Engineer: The target is an ATP-cone domain-containing protein from Clostridia, possibly just one domain of it, with this sequence: MKVIKRDGKLQEFDLIKIKTSIHRASCDAMQPLNESDIENVAKSIEKGLKNYQKENIHSDIIQKFVLRELEKQGFKVVAEYYNQGKVNNKKESR

The starting design is a 68-residue minibinder: SSIIIKIFKSAVKEVFEKNGSPEFSSVFRSFKKRLKENGIKISETELLRINRKLYHAEFGDEDALVYN

Folding the sequences together gives this model.
Amino acid sequence: MKVIKRDGKLQEFDLIKIKTSIHRASCDAMQPLNESDIENVAKSIEKGLKNYQKENIHSDIIQKFVLRELEKQGFKVVAEYYNQGKVNNKKESR
Amino acid sequence: SSIIIKIFKSAVKEVFEKNGSPEFSSVFRSFKKRLKENGIKISETELLRINRKLYHAEFGDEDALVYN
């Protein structure tokens, strides 16, 4: 499974980027997730992406799966920060 | 701390030499392996934090964390 980035380039899918991004968002939210929470969310995201049954997946779809799973598991504030991080990184100088 | 930074930079060098770029997940794996080889034990969450901060300090691009 590969990720189609917004510039059209392909990158290997890897949960390490997902775990790192979720952990950062949880720390930014002042609600740091523990190892078990991160592992559970990441495995659920990976399972959902595999069931999506595409060899190449747009990064925006990956973001939707991440946000959905964070909210489902009760981490709505972390999901908010995860979403803000992507928007701020693209649109605003900090 | 200075030993951890040296290990991270060695991981970056290894990944760059093998892959032609310091791809984030490859650097993480090399860094984790090298920490273990040096007997440095840290939790997974601390590894995620340290790798992110050192990668950012080296390359400055937070977008690499979001498949951008």
């Amino acid at each position: 499974m590969k990720v189609i980035k917004r510039d059209g380039k392909l990158q290997e899918f890897d949960l390490i980027k997902i775990k790192t991004s979720i952990h950062r968002a949880s720390c930014d939210a002042m609600q740091p997730l523990n190892e078990s929470d991160i592992e559970n969310v990441a495995k659920s995201i990976e399972k959902g992406l595999k069931n999506y049954q595409k060899e190449n997946i747009h990064s925006d779809i990956i973001q939707k799966f991440v946000l959905r799973e964070l909210e489902k598991q009760g981490f709505k504030v972390v999901a908010e920060y995860y979403n803000q991080g992507k928007v701020n990184n693209k649109k605003e100088s900090r | 701390s200075s030993i951890i930074i040296k290990i991270f930079k060695s991981a970056v060098k290894e990944v760059f030499e093998k892959n032609g770029s310091p791809e984030f997940s490859s650097v993480f794996r090399s860094f984790k392996k090298r920490l273990k080889e040096n007997g440095i034990k840290i939790s997974e969450t601390e590894l995620l934090r340290i790798n992110r901060k050192l990668y950012h300090a080296e390359f400055g691009d937070e977008d690499a964390l979001v498949y951008n």

How does it sit on the target?

Analyst: However plausible they look, the structures and binding effects here are all predictions, not measurements. From the binder's second helix, Phe24, Ser25, Phe28 and Arg29 cover target Asp14, Ile16, Lys17 and Thr20. From its third, Glu44, Thr45, Leu48 and Arg52 meet a surface that includes target Thr20, His23, Arg24, Glu35 and Ile38. The binder's C-terminal loop adds hydrogen bonds and sets Tyr67 against target Val3, Gln11, Lys17, Ile18 and Ile62.

Engineer: What do R29V and L48F do together? Binder Arg29 rests on target Ile16, and Leu48 on target Lys19, Thr20, His23 and Ile38.

Analyst: The pair is predicted to be strongly deleterious, and the binder cannot be placed reliably. Phenylalanine may be too bulky for the leucine's site, but neither substitution is isolated.

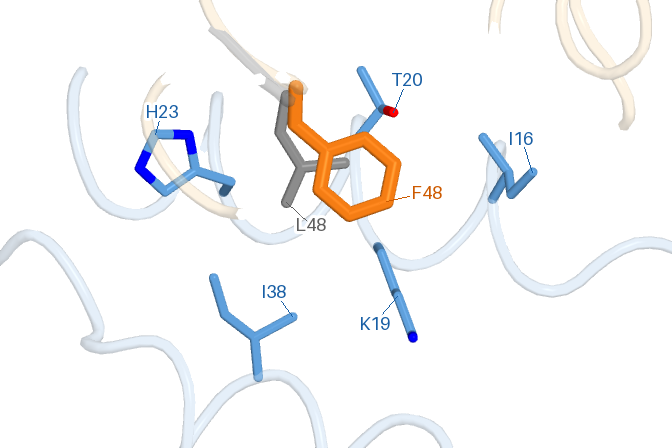
L48F overlaid on the earlier pose, with the old side chain gray, the new one orange, and target residues including Lys19, His23 and Ile38 blue. The close-ups each come from a single predicted structure, whose polar contacts are dashed; only those that persist from model to model count as bonds in the text.

Engineer: And R52T with L65I? Both original residues touch target Thr20 and Arg24, and binder Leu65 makes a backbone hydrogen bond to target Ser21.

Analyst: This design underperforms the start in silico. Of those partners, Thr52 keeps only Thr20, while Ile65 merely grazes the target. Binder Asp63 gains a salt bridge to target Lys5, apparently too little to offset the looser packing.

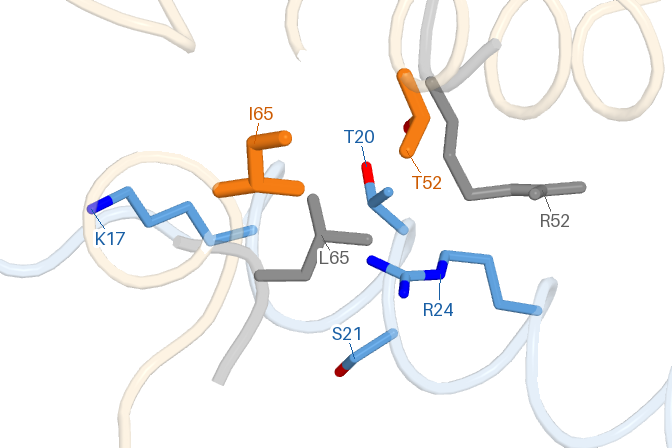
L65I and R52T beside target Lys17, Thr20, Ser21 and Arg24.

Engineer: What about T45P with V66D? Binder Thr45 meets target His23, Asn34 and Glu35, and Val66 skims target Ser21 and Arg24.

Analyst: They are computed to be highly unfavorable. Pro45 adds target Ile38 and Asp66 stays peripheral, but binder Leu65 loses its hydrogen bond, and like charges approach target Glu39 and Arg24. Those changes may outweigh a new salt bridge to target Lys19.

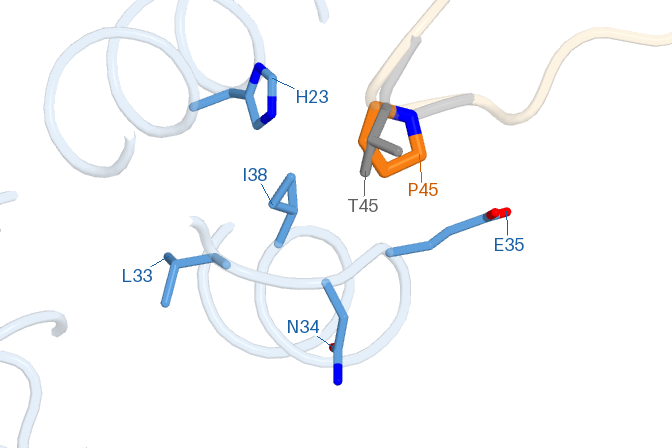
T45P among target His23, Asn34, Glu35 and Ile38.

Engineer: How about R52Q with Y67K? Binder Arg52 lies on target Thr20 and Arg24, and Tyr67 supplements its packing with hydrogen bonds to target Asp14 and Ser59.

Analyst: A much weaker binder is expected. The pose shifts, Lys67 moves to target Lys5 and Arg6, Gln52 loses target Arg24, and the loop gives up backbone bonds to target Lys17 and Ser21. A charged chain probably suits the ring's partly hydrophobic site poorly, though either substitution could contribute.

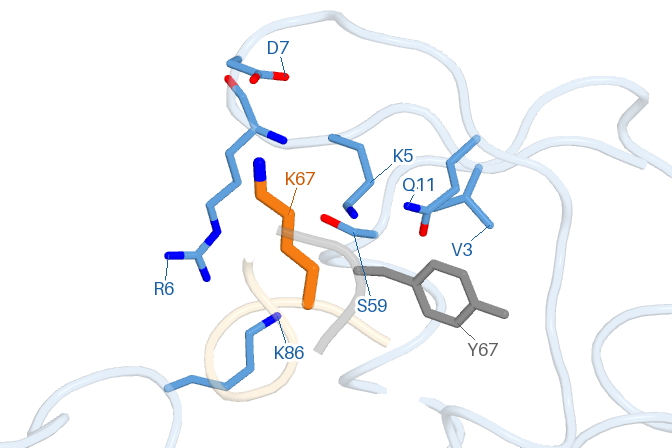
Y67K with target Val3, Lys5, Arg6 and Gln11.

Engineer: And Y67I alone, replacing that same ring?

Analyst: It is far inferior to the start by the score, and no dependable bound arrangement emerges. Hydrophobicity alone seems insufficient here, since isoleucine lacks tyrosine's reach, flat face and hydroxyl.

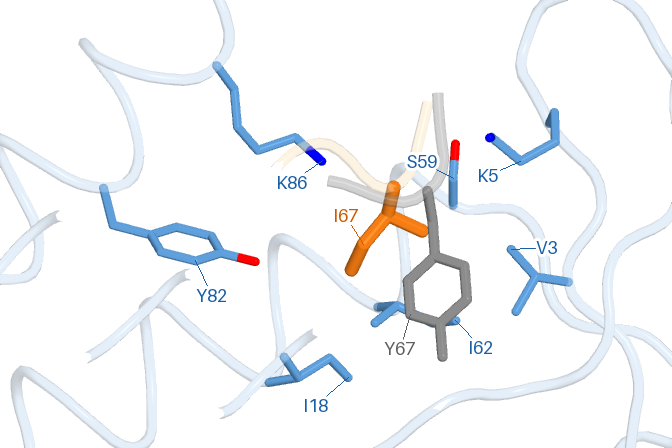
Y67I with target Val3, Ile18, Ser59 and Ile62.

Engineer: What about E44L with L65S? Binder Glu44 contacts target Glu35, and Leu65 lies across target Thr20 and Arg24.

Analyst: The pair is predicted to be beneficial, and this design becomes the current lead. Leu44 lies against target Glu35 and Glu39, while Ser65 keeps only target Thr20. Binder Glu62 loses its salt bridge to target Arg24. Removing a negative charge beside two glutamates plausibly helps, but the gain belongs to the pair.

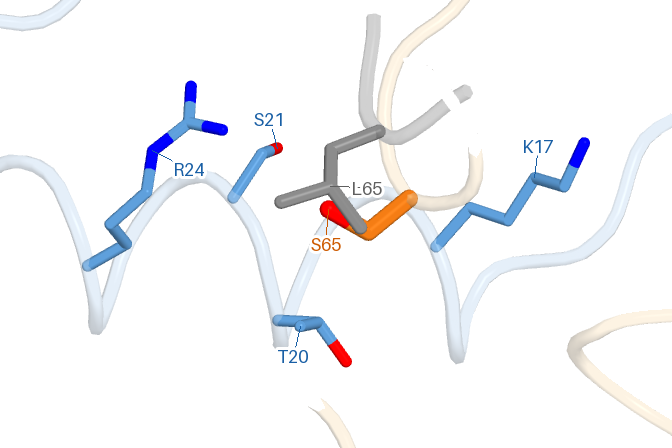
L65S near target Lys17, Thr20, Ser21 and Arg24.

Engineer: With both carried forward, what does L48S do? That leucine still sits among target Lys19, Thr20, His23 and Ile38.

Analyst: It underperforms the current lead by a wide margin in silico, leaving the binder's placement uncertain. Serine is probably too small and polar to fill the leucine's space.

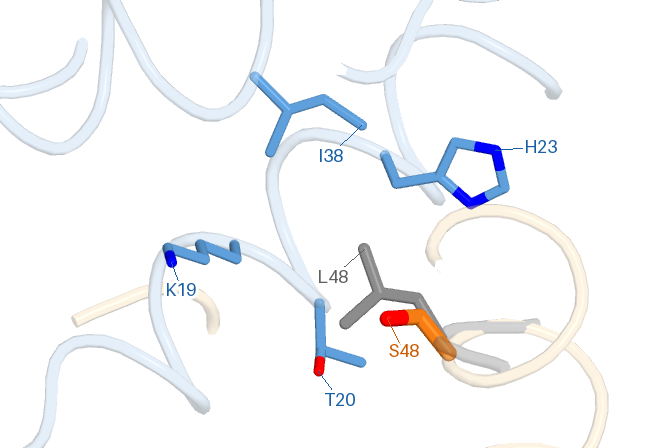
L48S overlaid on the earlier pose, with target Lys19, Thr20, His23 and Ile38.

Engineer: And T45Q? In the current lead, Thr45 touches target His23 and Asn34.

Analyst: That is predicted to be neutral, so threonine stays. Gln45 keeps both partners. Binder Asp63 gains a salt bridge to target Arg24, while binder Asn68 loses a hydrogen bond to target Ser59. The site appears to have room for a longer polar side chain.

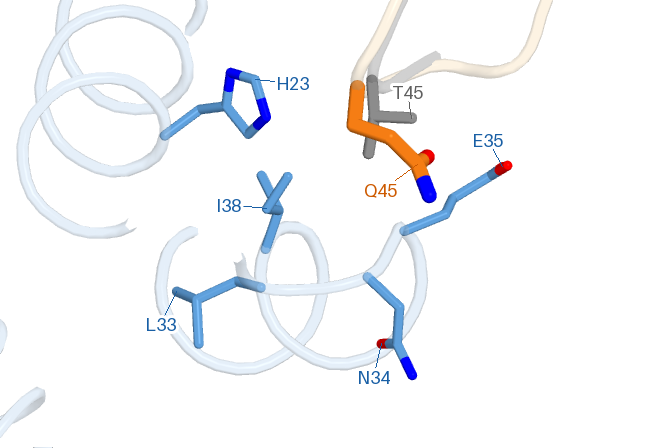
T45Q beside target His23, Asn34 and Glu35.

Engineer: What does Y67F do? The binder's tyrosine now also touches target Phe13, and hydrogen-bonds to the backbone of target Glu12 and Asp14.

Analyst: It is computed to be unfavorable. The binder shifts, and Phe67 settles against target Gln63 and Tyr82 instead. Since only the hydroxyl is removed, its hydrogen bonds likely help hold the ring in its original site.

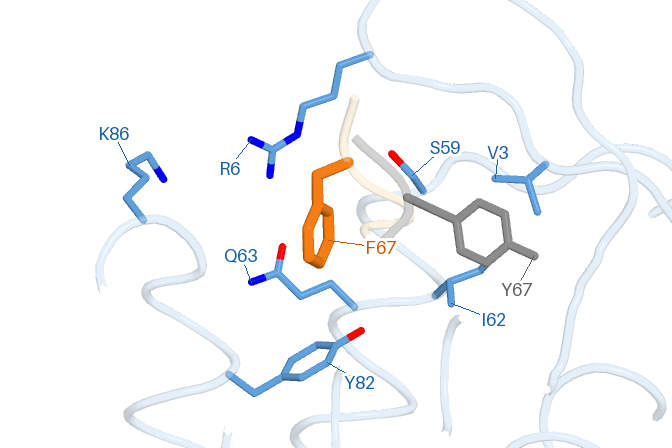
Y67F with target Val3, Ile62, Gln63 and Tyr82.

Engineer: How about L44T, where the leucine lies against target Glu35 and Glu39?

Analyst: This design is expected to be a weaker binder. Thr44 hydrogen-bonds to target Glu35 but no longer reaches Glu39. Leucine's broader contact, perhaps with the glutamates' carbon stems, seems worth more than the new bond.

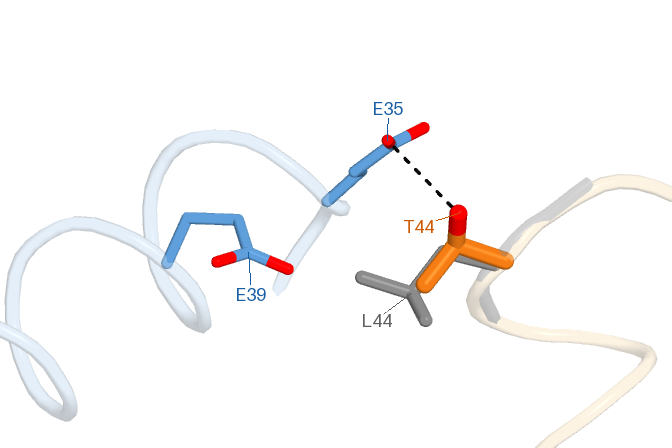
L44T beside target Glu35 and Glu39.

Engineer: And L44H with R52Q? These replace that same leucine and the arginine spanning target Thr20 and Arg24.

Analyst: By the score, the design is far inferior to the current lead. His44 retains only target Glu35, and Gln52 only target Thr20. Binder Leu48 also loses target Ile38, and binder Tyr67 loses target Phe13. Packing seems to loosen broadly, with neither substitution singled out.

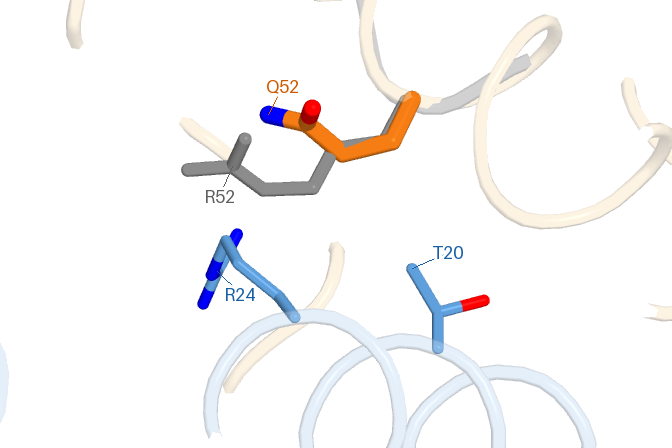
R52Q beside target Thr20 and Arg24.

Engineer: What about V66G? In the current lead, Val66 leans on target Lys86.

Analyst: It is predicted to be deleterious. Gly66 makes little contact, and backbone hydrogen bonds disappear from binder Ala64 to target Lys17 and from binder Asn68 to target Arg6 and Ser59. Glycine may make the loop too flexible to hold them.

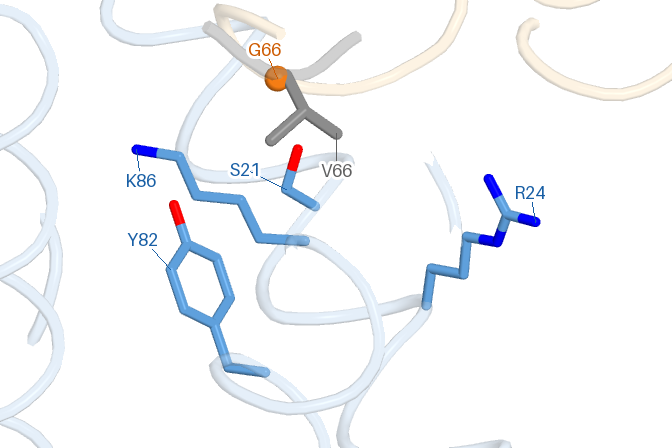
V66G with target Ser21, Arg24, Tyr82 and Lys86.

Engineer: And T45L with S65V? Binder Thr45 meets target His23 and Asn34, and Ser65 meets target Thr20.

Analyst: Together they underperform in silico. Leu45 adds target Glu35, and Val65 adds packing and a backbone hydrogen bond with target Ser21, so the local contacts do not explain the result. Binder Leu48 does lose target Ile38, which may matter more.

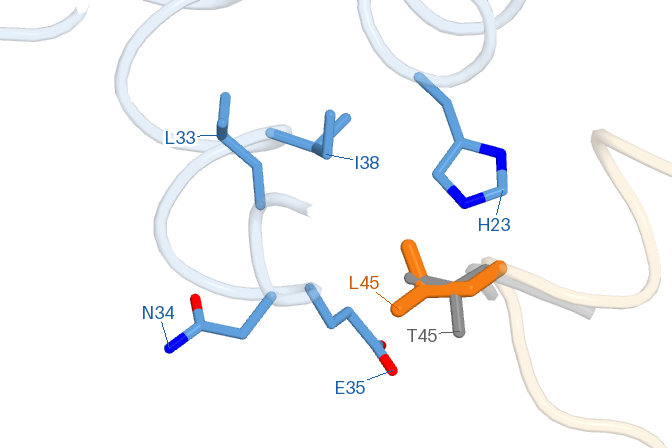
T45L among target His23, Asn34, Glu35 and Ile38.

Engineer: What does F24W do? Binder Phe24 covers target Lys17 and Thr20.

Analyst: It is computed to be strongly unfavorable. Trp24 keeps both partners, but binder Ser25 loses target Ile16 and binder Leu48 loses target Ile38. The larger ring may wedge the helices away from the target.

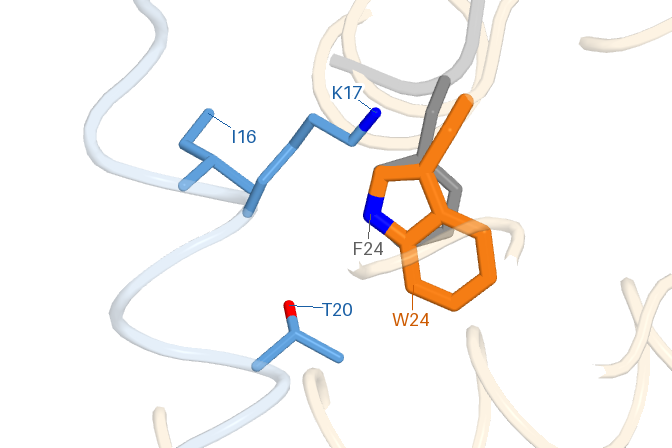
F24W beside target Ile16, Lys17 and Thr20.

Engineer: How about S25I with L44Q? Binder Ser25 hydrogen-bonds to target Asp14 and touches target Ile16, while Leu44 spans target Glu35 and Glu39.

Analyst: The result is expected to be a far weaker binder, with no trustworthy placement on the target. Isoleucine cannot make serine's side-chain hydrogen bond and may crowd the site, although losing the leucine could also contribute.

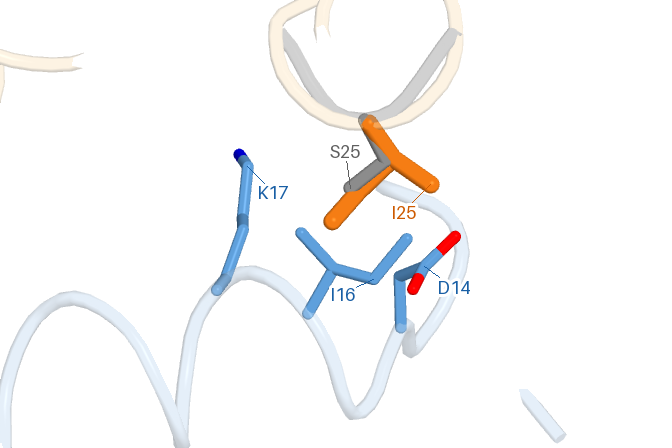
S25I overlaid on the earlier pose, with target Asp14, Ile16 and Lys17.

Engineer: And F28M, at the ring resting on target Ile16?

Analyst: That substitution is predicted to be highly deleterious. Met28 still reaches target Ile16, but binder Ser25 no longer does, and binder Phe24 loses target Lys17. A rigid ring may brace this patch better than a flexible chain.

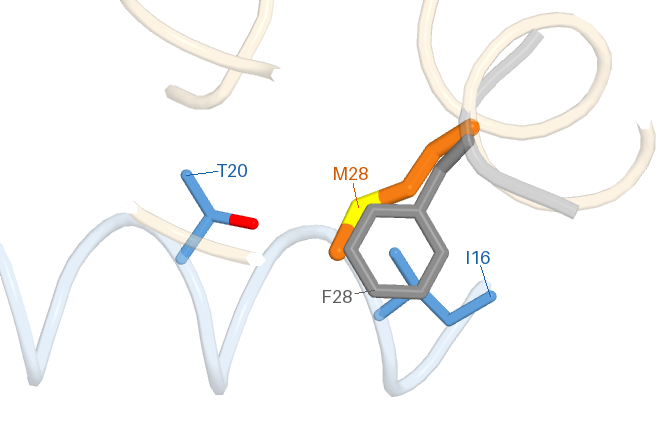
F28M beside target Ile16 and Thr20.

Engineer: What about L48E, at the leucine between target Lys19, Thr20, His23 and Ile38?

Analyst: It underperforms severely in silico, and no reliable complex is modelled. Even with target Lys19 nearby, shielding a carboxylate from water is probably too costly.

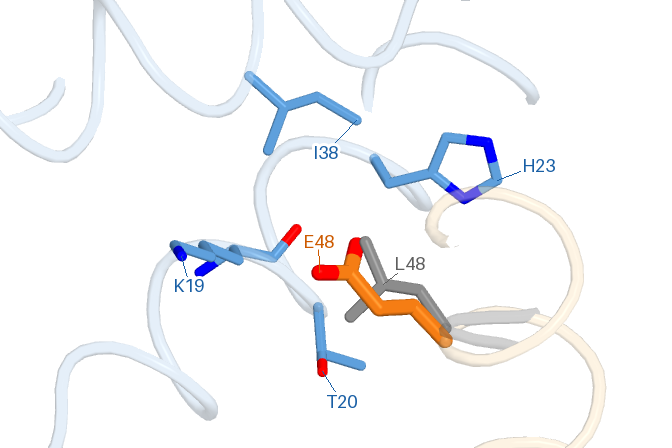
L48E overlaid on the earlier pose, with target Lys19, Thr20, His23 and Ile38.

Engineer: And T45H with L48D, replacing the threonine on target His23 and Asn34 along with that leucine?

Analyst: The combination is computed to be very unfavorable, and the binding mode is again unresolved. The histidine's share is unknown, but the result fits the apparent need for leucine's shape and nonpolar character at binder position 48.

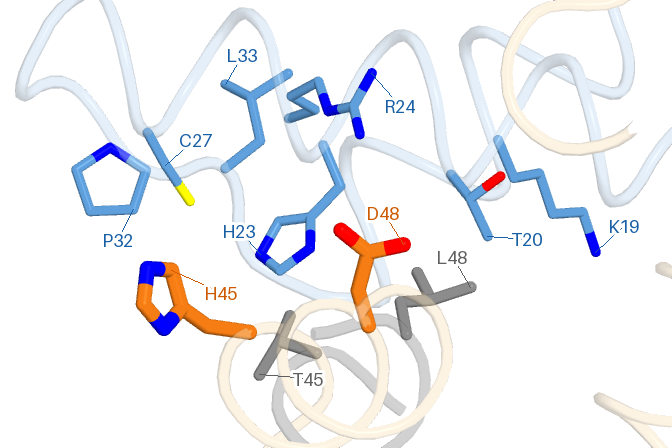
L48D and T45H with target Lys19, Thr20, His23 and Leu33.

Engineer: What does R49D do? Binder Arg49 only brushes target His23.

Analyst: It outperforms the current lead in silico and is kept. Asp49 is just as peripheral, but binder Glu62 gains a backbone hydrogen bond to target Arg24, and binder Asp63 touches and hydrogen-bonds to target Asn89. The substituted residue's own contacts do not explain the gain. A more negative binder surface may suit the region around target Arg24.

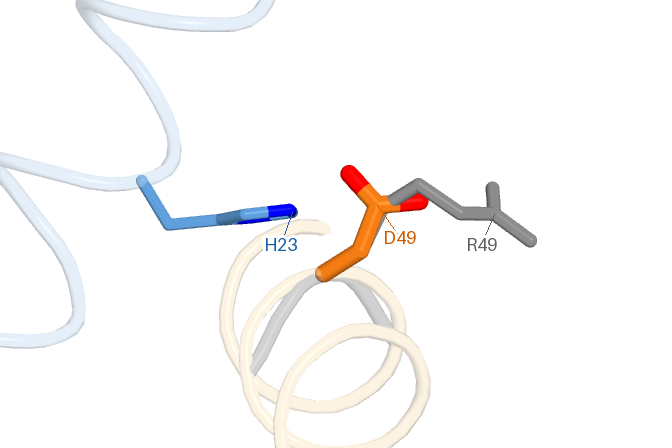
R49D near target His23.

Engineer: Which design is best overall?

Analyst: The one carrying E44L, R49D and L65S. It is far superior to the start by the score, and its interface is predicted with confidence. Its sequence is: SSIIIKIFKSAVKEVFEKNGSPEFSSVFRSFKKRLKENGIKISLTELLDINRKLYHAEFGDEDASVYN

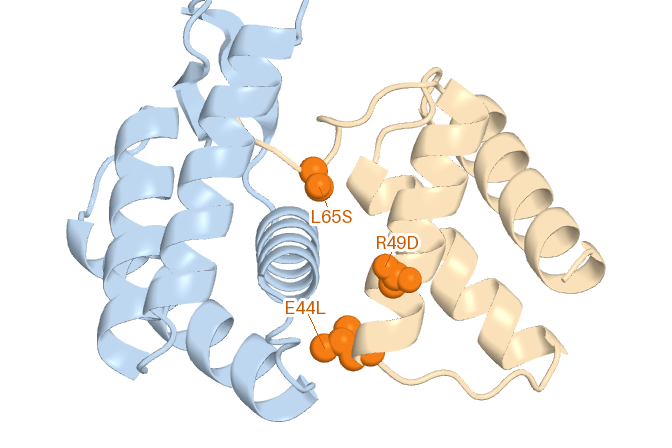
The whole final complex, with the target pale blue, the binder pale orange, and the E44L, R49D and L65S side chains as orange spheres.

Engineer: So what does this target want from a binder?

Analyst: The predictions favor three anchors. One is leucine at binder position 48, among target Lys19, Thr20, His23 and Ile38. Another is tyrosine at 67, with its ring against target Val3, Ile18 and Ile62 and its hydroxyl bonded to the target backbone. The third is the pair of phenylalanines at 24 and 28, over target Ile16, Lys17 and Thr20.

Around these, they favor leucine at binder position 44, aspartate over arginine at 49, valine over glycine at 66, and threonine or glutamine at 45. Binder Ser25, Arg29, Arg52 and Ser65 look worth keeping, though that evidence comes only from paired substitutions. The predictions argue against small polar or acidic residues at 48, removing the hydroxyl or ring at 67, enlarging the ring at 24, and trading the one at 28 for a flexible chain.